The target, a DUF3558 domain-containing protein from Nocardia, posed a problem of mixed chemistry. Aromatic and aliphatic side chains lay among acids and lysines, so a binder had to cover greasy surface without stranding polar groups or bringing like charges together.

Target sequence: MLAAAVVLVVGTGCSSSTSGTASPETSDPKGATAALWDPCTQVTDDVLRQAGMDPATKTTNIGGVAVDGWKLCSWHDNPDYYYTLGVWSSLFTIEDLKKKPDNVDFQAVTAGGRNGFQYRTASDKNGTNCYVAFPASQGTFEVSIYNMSSRAAEAPCSHAVSAAAAIVPLFPS

Starting binder, a 65-residue minibinder: MSTILEELIELEDILNRMSYNPNYDKKKVAIVRTMADELLEMDMDGSPEVDAQYKTVEEMVDELE

This is the structural model for those sequences.
């Protein structure tokens, strides 16, 4: 009966699927945040150039202000500096995004073969921002575009969807 | 290279994401207000884009404080 490992191994492997789904209200919100996919290390230079961004412009949260449930990395284009790109990893779900009153104009989109939603914020009076969010096992991944200049040729949502198409293959499920 | 405008946009992003948690740390909101005020003081040319972005951050800080 060399098959004795069959019984014990199968019985012990059932708990593996839940470790990455913790919400910010769990027993360890900082640990759950730390476990998020990290755009600053995972988004590659070639993908950033494909999205129209200069990899050398990488920046993360200012002054060490960490936000439970989110990781951010951002870049901008050069030399004109028309756009800032944000890539976000989050414990918050699409439903959590939709519950926030400032998030409006949700529209289903497909970018890079992945289904998601574009949206904007009502507080953005000048229409300079757009966000594209994708459901994920841990919450969401998000791509944001801010127009930095009135000379930017592409509207924020059009650019956000275009940039997301390049970045989405790097997102885990 | 970070510009004043880019840093103010990042502060807006921080506040927006912080507000998803109903128990966000109000001390962090105060830190963001201080950072935004310092960035505005650094804008010696009075750029309209910086002024507008600062106002967005200020309104969010007022709401979250």

Every structure and outcome here came from computation, and no affinity was measured. Each mutant was built on the best design so far, called the template, and compared with it. Residues belong to the binder unless assigned to the target.

## Mutant 1: Y20I and K28W

Y20, on the first helix, lay against target W70, F92, L97 and K100 and hydrogen-bonded to target N103. K28, on the second helix, met target V65 and A66. Following Y20I and K28W, the modelled complex showed impaired binding.

W28 kept both neighbours, but I20 lost target W70 and N103. Isoleucine lacks tyrosine's reach and hydroxyl, a plausible cause, although W28 may have contributed.

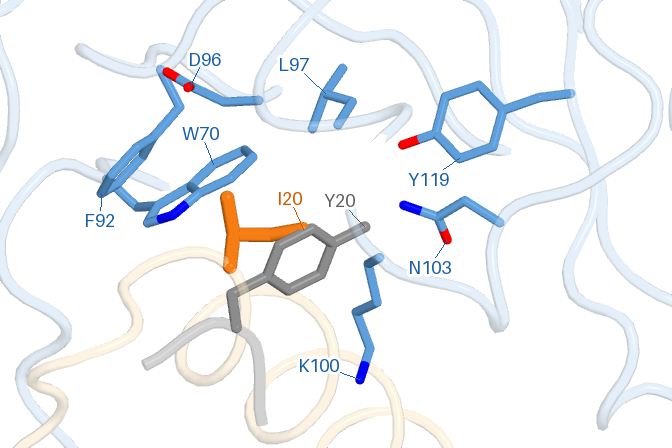
Y20I near target W70, F92 and N103, with the old side chain gray, the new one orange and target residues blue. Here and below, any dashes link polar atoms that lie close in one sampled model; only those that persist from model to model count as bonds in the text.

## Mutant 2: E10L and R17L

Both edits fell on the first helix, where E10 touched target I62, and R17 rested on target W70 and W88 and formed a salt bridge with target E142. Compared with the template, the pair was predicted to reduce affinity.

L10 still touched target I62. L17 kept the tryptophans and added target V67, but lost the salt bridge and a hydrogen bond to the target W70 backbone. Extra grease apparently could not replace them.

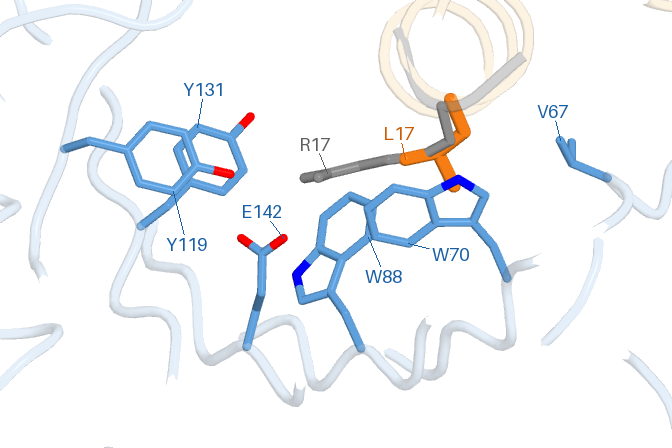
R17L among target W70, W88 and E142.

## Mutant 3: L11M and R17L

R17L returned with L11M, at a position that only grazed target I62. As far as predicted binding went, the combination was detrimental.

M11 remained marginal, and L17 again lacked arginine's polar contacts. Two losses sharing one edit pointed toward R17L.

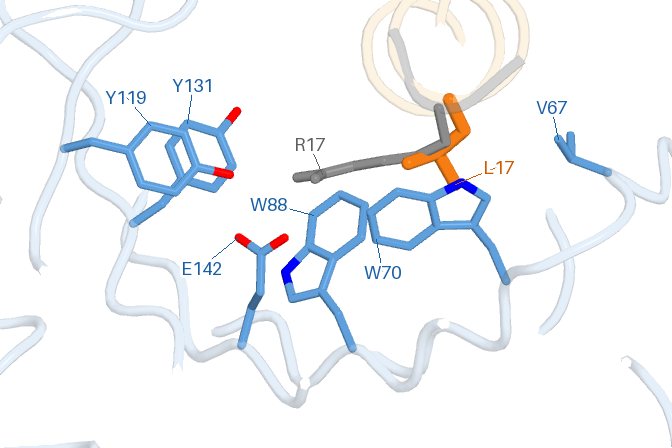
R17L beside target V67, W70 and E142.

## Mutant 4: I9L and N21H

I9 sat against target Y146 and M148, while N21, in the loop after the first helix, brushed target D68 and F92. The thing to know about I9L with N21H was that it left the predicted interaction about where it was.

L9 kept its isomer's partners. H21 settled against both neighbours and hydrogen-bonded to the target D68 backbone, but lost contacts at E7 and K28 may have offset this.

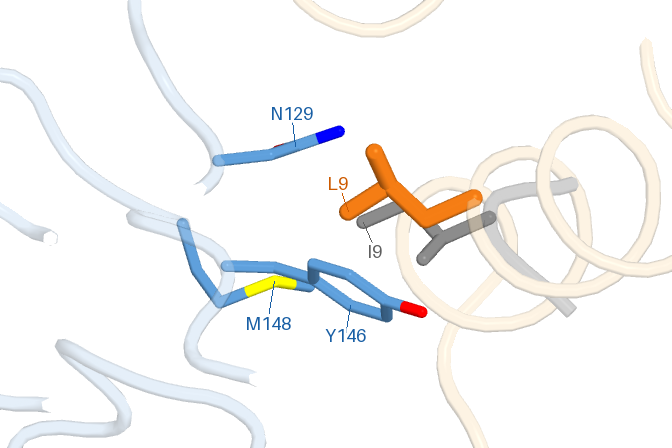
I9L next to target Y146 and M148.

## Mutant 5: E12K and N21Y

E12, on the first helix, scarcely reached target N129 and Y146, and N21 was similarly loose by target D68 and F92. With E12K and N21Y included, the binder was expected to outbind the template.

K12 hydrogen-bonded to target T121, and Y21 spread across target P24, P29, D68 and F92. Aromatic rings stack well on prolines, and lysine may suit the vicinity of target D102, so either edit could have helped. Both were carried forward in the new template.

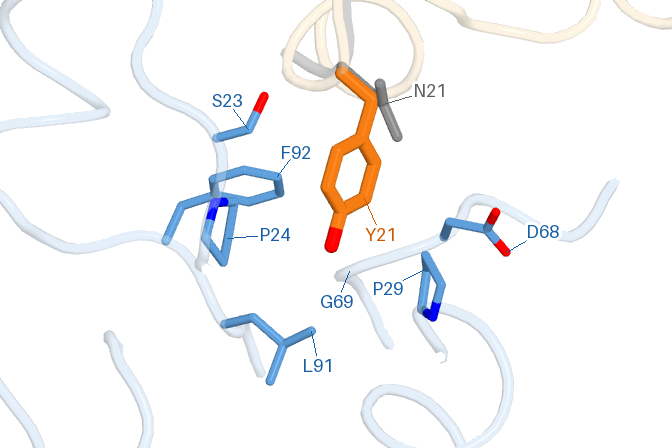
N21Y among target P24, P29, D68 and F92.

## Mutant 6: T3V and K28N

T3, near the N-terminus, leaned on target Y81. K28 hydrogen-bonded to the target A66 backbone but now lay near the like-charged target K30. For T3V with K28N, predicted binding held.

V3, shaped like threonine, kept its contact, and N28 touched target V65. Relieving repulsion while losing a hydrogen bond may have been an even trade.

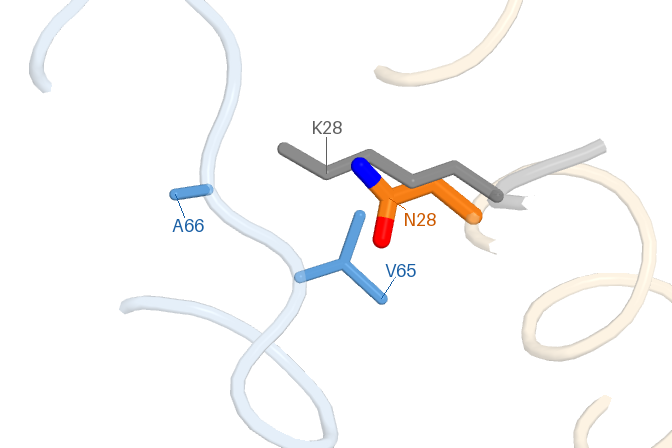
K28N by target V65 and A66.

## Mutant 7: L11I and Y20L

L11 hardly met target I62, whereas Y20 filled the space around target W70, F92, L97 and K100. Following L11I and Y20L, the complex showed severely impaired binding in the prediction.

No reliable pose emerged, so there were no contacts to interpret. Losing tyrosine was the likelier cause, though a β-branched residue at position 11 could also have unsettled the helix.

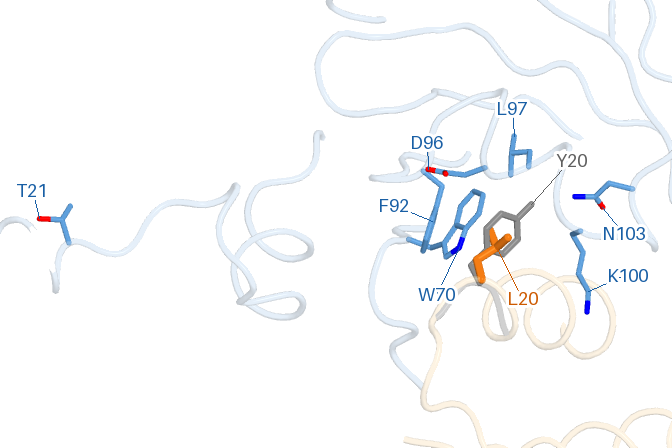
Y20L with target W70, F92, L97 and K100.

## Mutant 8: N16L and Y21N

N16 hydrogen-bonded to target K100 and N103, and Y21 covered target P24, P29, D68 and F92. Together, N16L and Y21N were predicted to roughly preserve affinity.

Both new residues made only glancing contact, while K12 gained a salt bridge with target D102. That may have compensated, and it suggested that Y21 alone had not explained mutant 5.

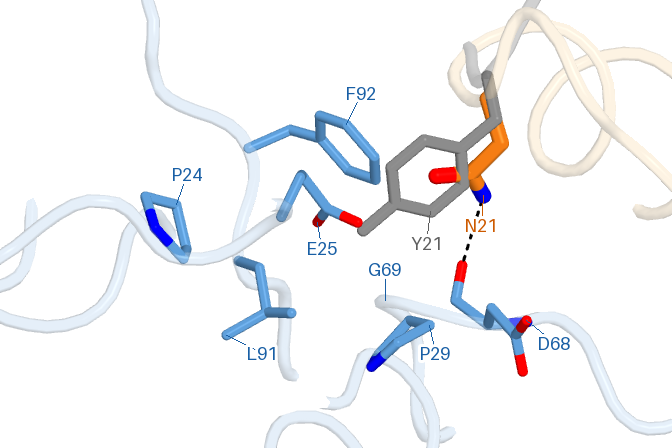
Y21N near target P24, P29 and F92.

## Mutant 9: S2W and K12E

S2 skimmed target Y81, and K12 hydrogen-bonded to target T121. For modelled binding, S2W with K12E was detrimental.

W2 made little contact despite its size. E12 hydrogen-bonded to target S123 but approached the like-charged target D102, and D13 lost its hold on target Y131. Repulsion was a reasonable explanation, though neither edit was tested alone.

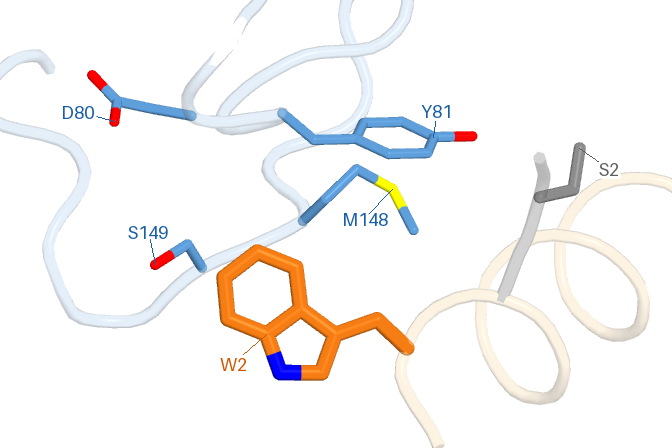
S2W near target Y81 and M148, with the old binder laid onto the new pose.

## Mutant 10: L5F and D13S

On the first helix, L5 touched target M148, while D13 nestled against target W88 and hydrogen-bonded to target Y131 and Y146. L5F with D13S greatly weakened the predicted interaction.

F5 found no stable partner, S13 barely reached the target, and T3 and E6 lost target Y81. A carboxylate can accept hydrogen bonds from two tyrosines, a job for which serine was probably too short. F5 may have shared the blame.

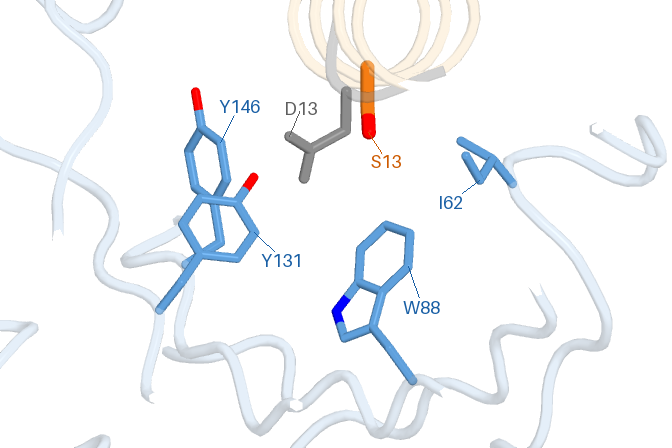
D13S among target W88, Y131 and Y146.

## Mutant 11: E6Y and Y20D

E6 hydrogen-bonded to target Y81 and T84, and Y20 occupied its largely hydrophobic niche by target W70 and F92. With E6Y and Y20D included, the binder was expected to underperform the template by a wide margin.

Y6 touched target T84 and M148 but lost both hydrogen bonds. D20 gained a salt bridge with target K100 and a hydrogen bond to target W70, yet gave up target L97 and N103. These gains presumably could not repay the lost ring and the bonds at position 6.

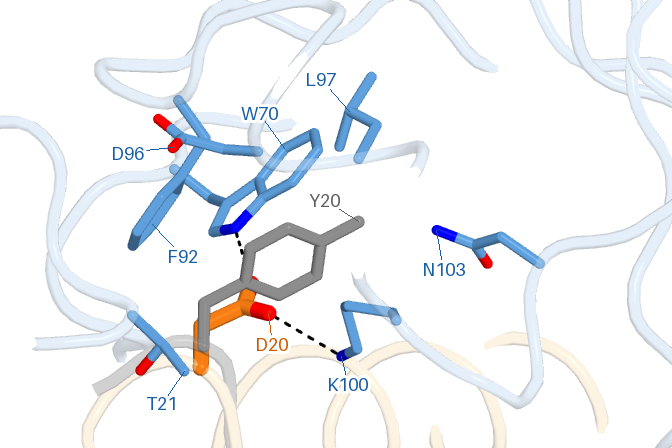
Y20D beside target W70, F92 and K100.

## Mutant 12: S2L and Y21E

S2 was peripheral, near target Y81, while Y21 lay over target P24, P29, D68 and F92. For S2L with Y21E, predicted binding worsened sharply.

L2 reached target T59. E21 abandoned the prolines and phenylalanine and, despite a backbone hydrogen bond, set its charge beside target D68. Since uncharged asparagine had been tolerated here, repulsion seemed a better explanation than the missing ring.

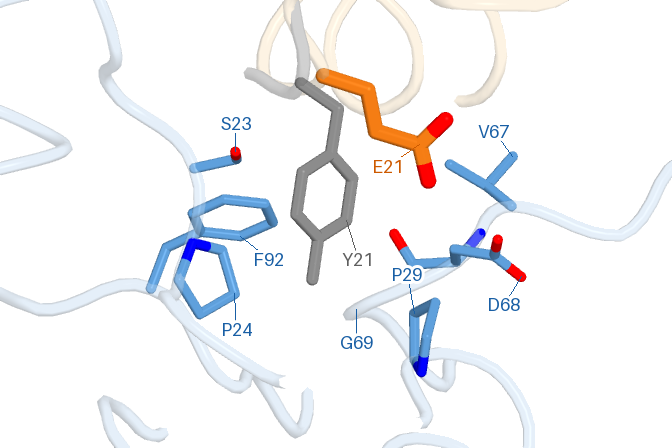
Y21E near target P29, D68 and F92.

## Mutant 13: E10L and K28L

E10 lay against target I62 and Y146, and K28 bonded to the target A66 backbone, close to target K30. Following E10L and K28L, the modelled complex showed improved binding.

L10 kept the same neighbours without placing a charge against them, and L28 rested on target V65, free of the lysine repulsion. Both plausibly matched this greasy stretch better, and their shares could not be separated. This mutant became the template, adding to the suspicion that R17L had sunk mutant 2.

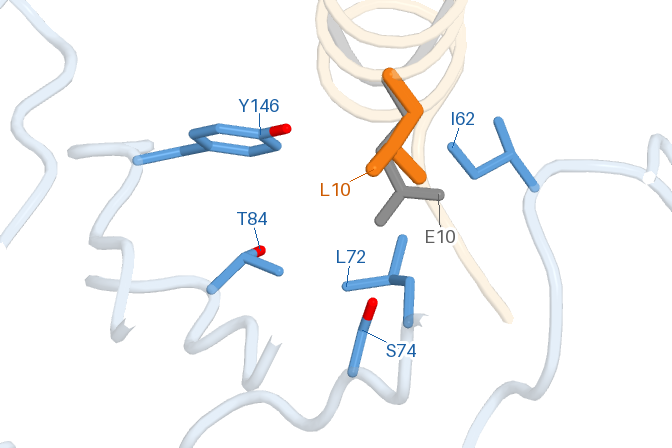
E10L among target I62, L72 and Y146.

## Mutant 14: S2N and R17A

S2 lightly touched target T59 and Y81, while R17 spanned target W70, W88 and E142. Relative to the template, S2N with R17A was predicted to reduce affinity.

N2 hydrogen-bonded to the target Y81 backbone. A17 retained target W70 but lost target W88 and the salt bridge, and the pose shifted. Arginine's length and charge may have helped hold the helix in register.

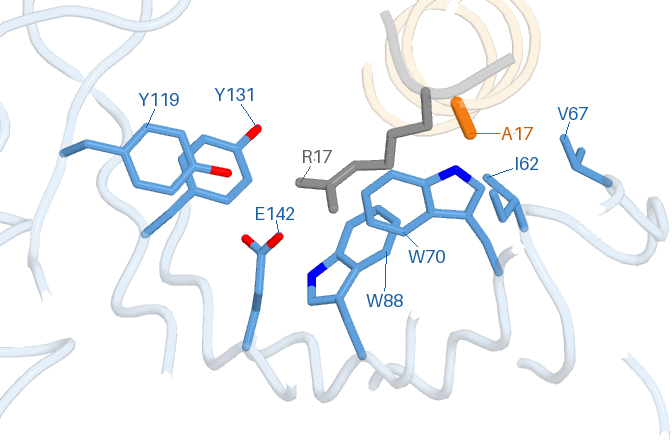
R17A with target W70, W88 and E142.

## Mutant 15: S2N and T3E

S2N was now paired with T3E, at a residue that lay against target Y81 and shared a backbone hydrogen bond with it. For predicted binding, the pair was essentially neutral.

N2 bonded to that backbone instead, and E3 still touched the tyrosine. Tolerance of S2N here made R17A the likelier culprit in mutant 14.

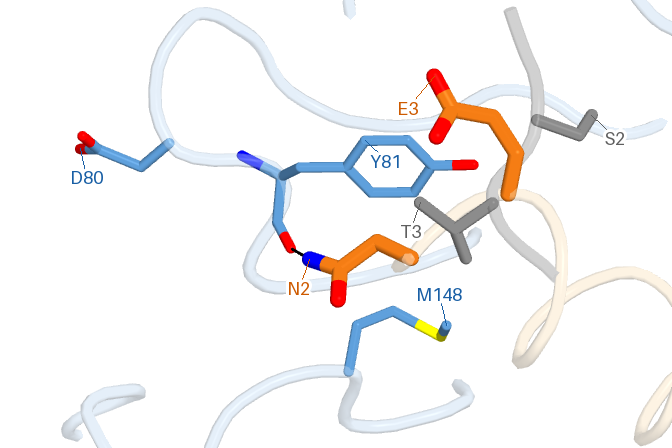
S2N and T3E near target Y81 and M148, with the old binder laid onto the new pose.

## Mutant 16: E6F and T56H

E6 hydrogen-bonded to target Y81 and T84, and T56, on the third helix, touched target S123. E6F with T56H weakened the predicted interaction.

H56 kept its neighbour. F6 contacted target T59, S74, W75, H76 and T84 but made no hydrogen bonds, and K12 and D13 lost bonds too. As with Y6, a broad ring seemed a poor substitute for the carboxylate.

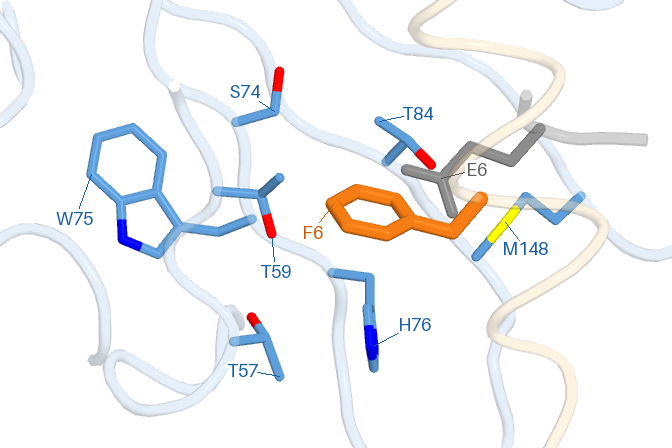
E6F among target S74, W75, H76 and T84.

## What the target wanted

The best design was mutant 13, carrying E10L, E12K, N21Y and K28L, with a confidently modelled interface and far better predicted binding than the start.

Final binder: MSTILEELILLKDILNRMSYYPNYDKKLVAIVRTMADELLEMDMDGSPEVDAQYKTVEEMVDELE

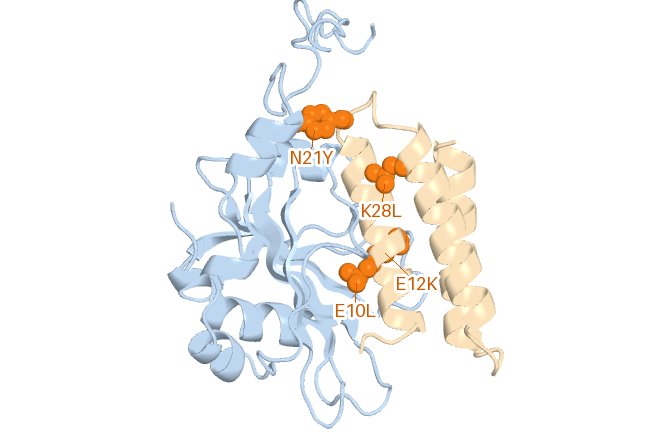
The final complex, with the target pale blue, the binder pale orange and side chains that differ from the start as orange spheres.

Although edits always came in pairs, the predictions favored a consistent set of anchors on the first helix: E6 bonding to target Y81 and T84, D13 to target Y131 and Y146, R17 lying on the target's tryptophans and pairing with its E142, and Y20 filling the niche by target W70 and F92. Around these they favored leucines at 10 and 28 against target I62 and V65, lysine at 12, and an uncharged residue such as tyrosine at 21. Position 3 looked forgiving.

The predictions disfavored acids at 12 and 21, near target D102 and D68, aromatic rings at 6, and shorter side chains at 13, 17 or 20. Hydrophobic edits looked most promising where a charge faced greasy surface, and least promising where they broke a salt bridge or a network of hydrogen bonds.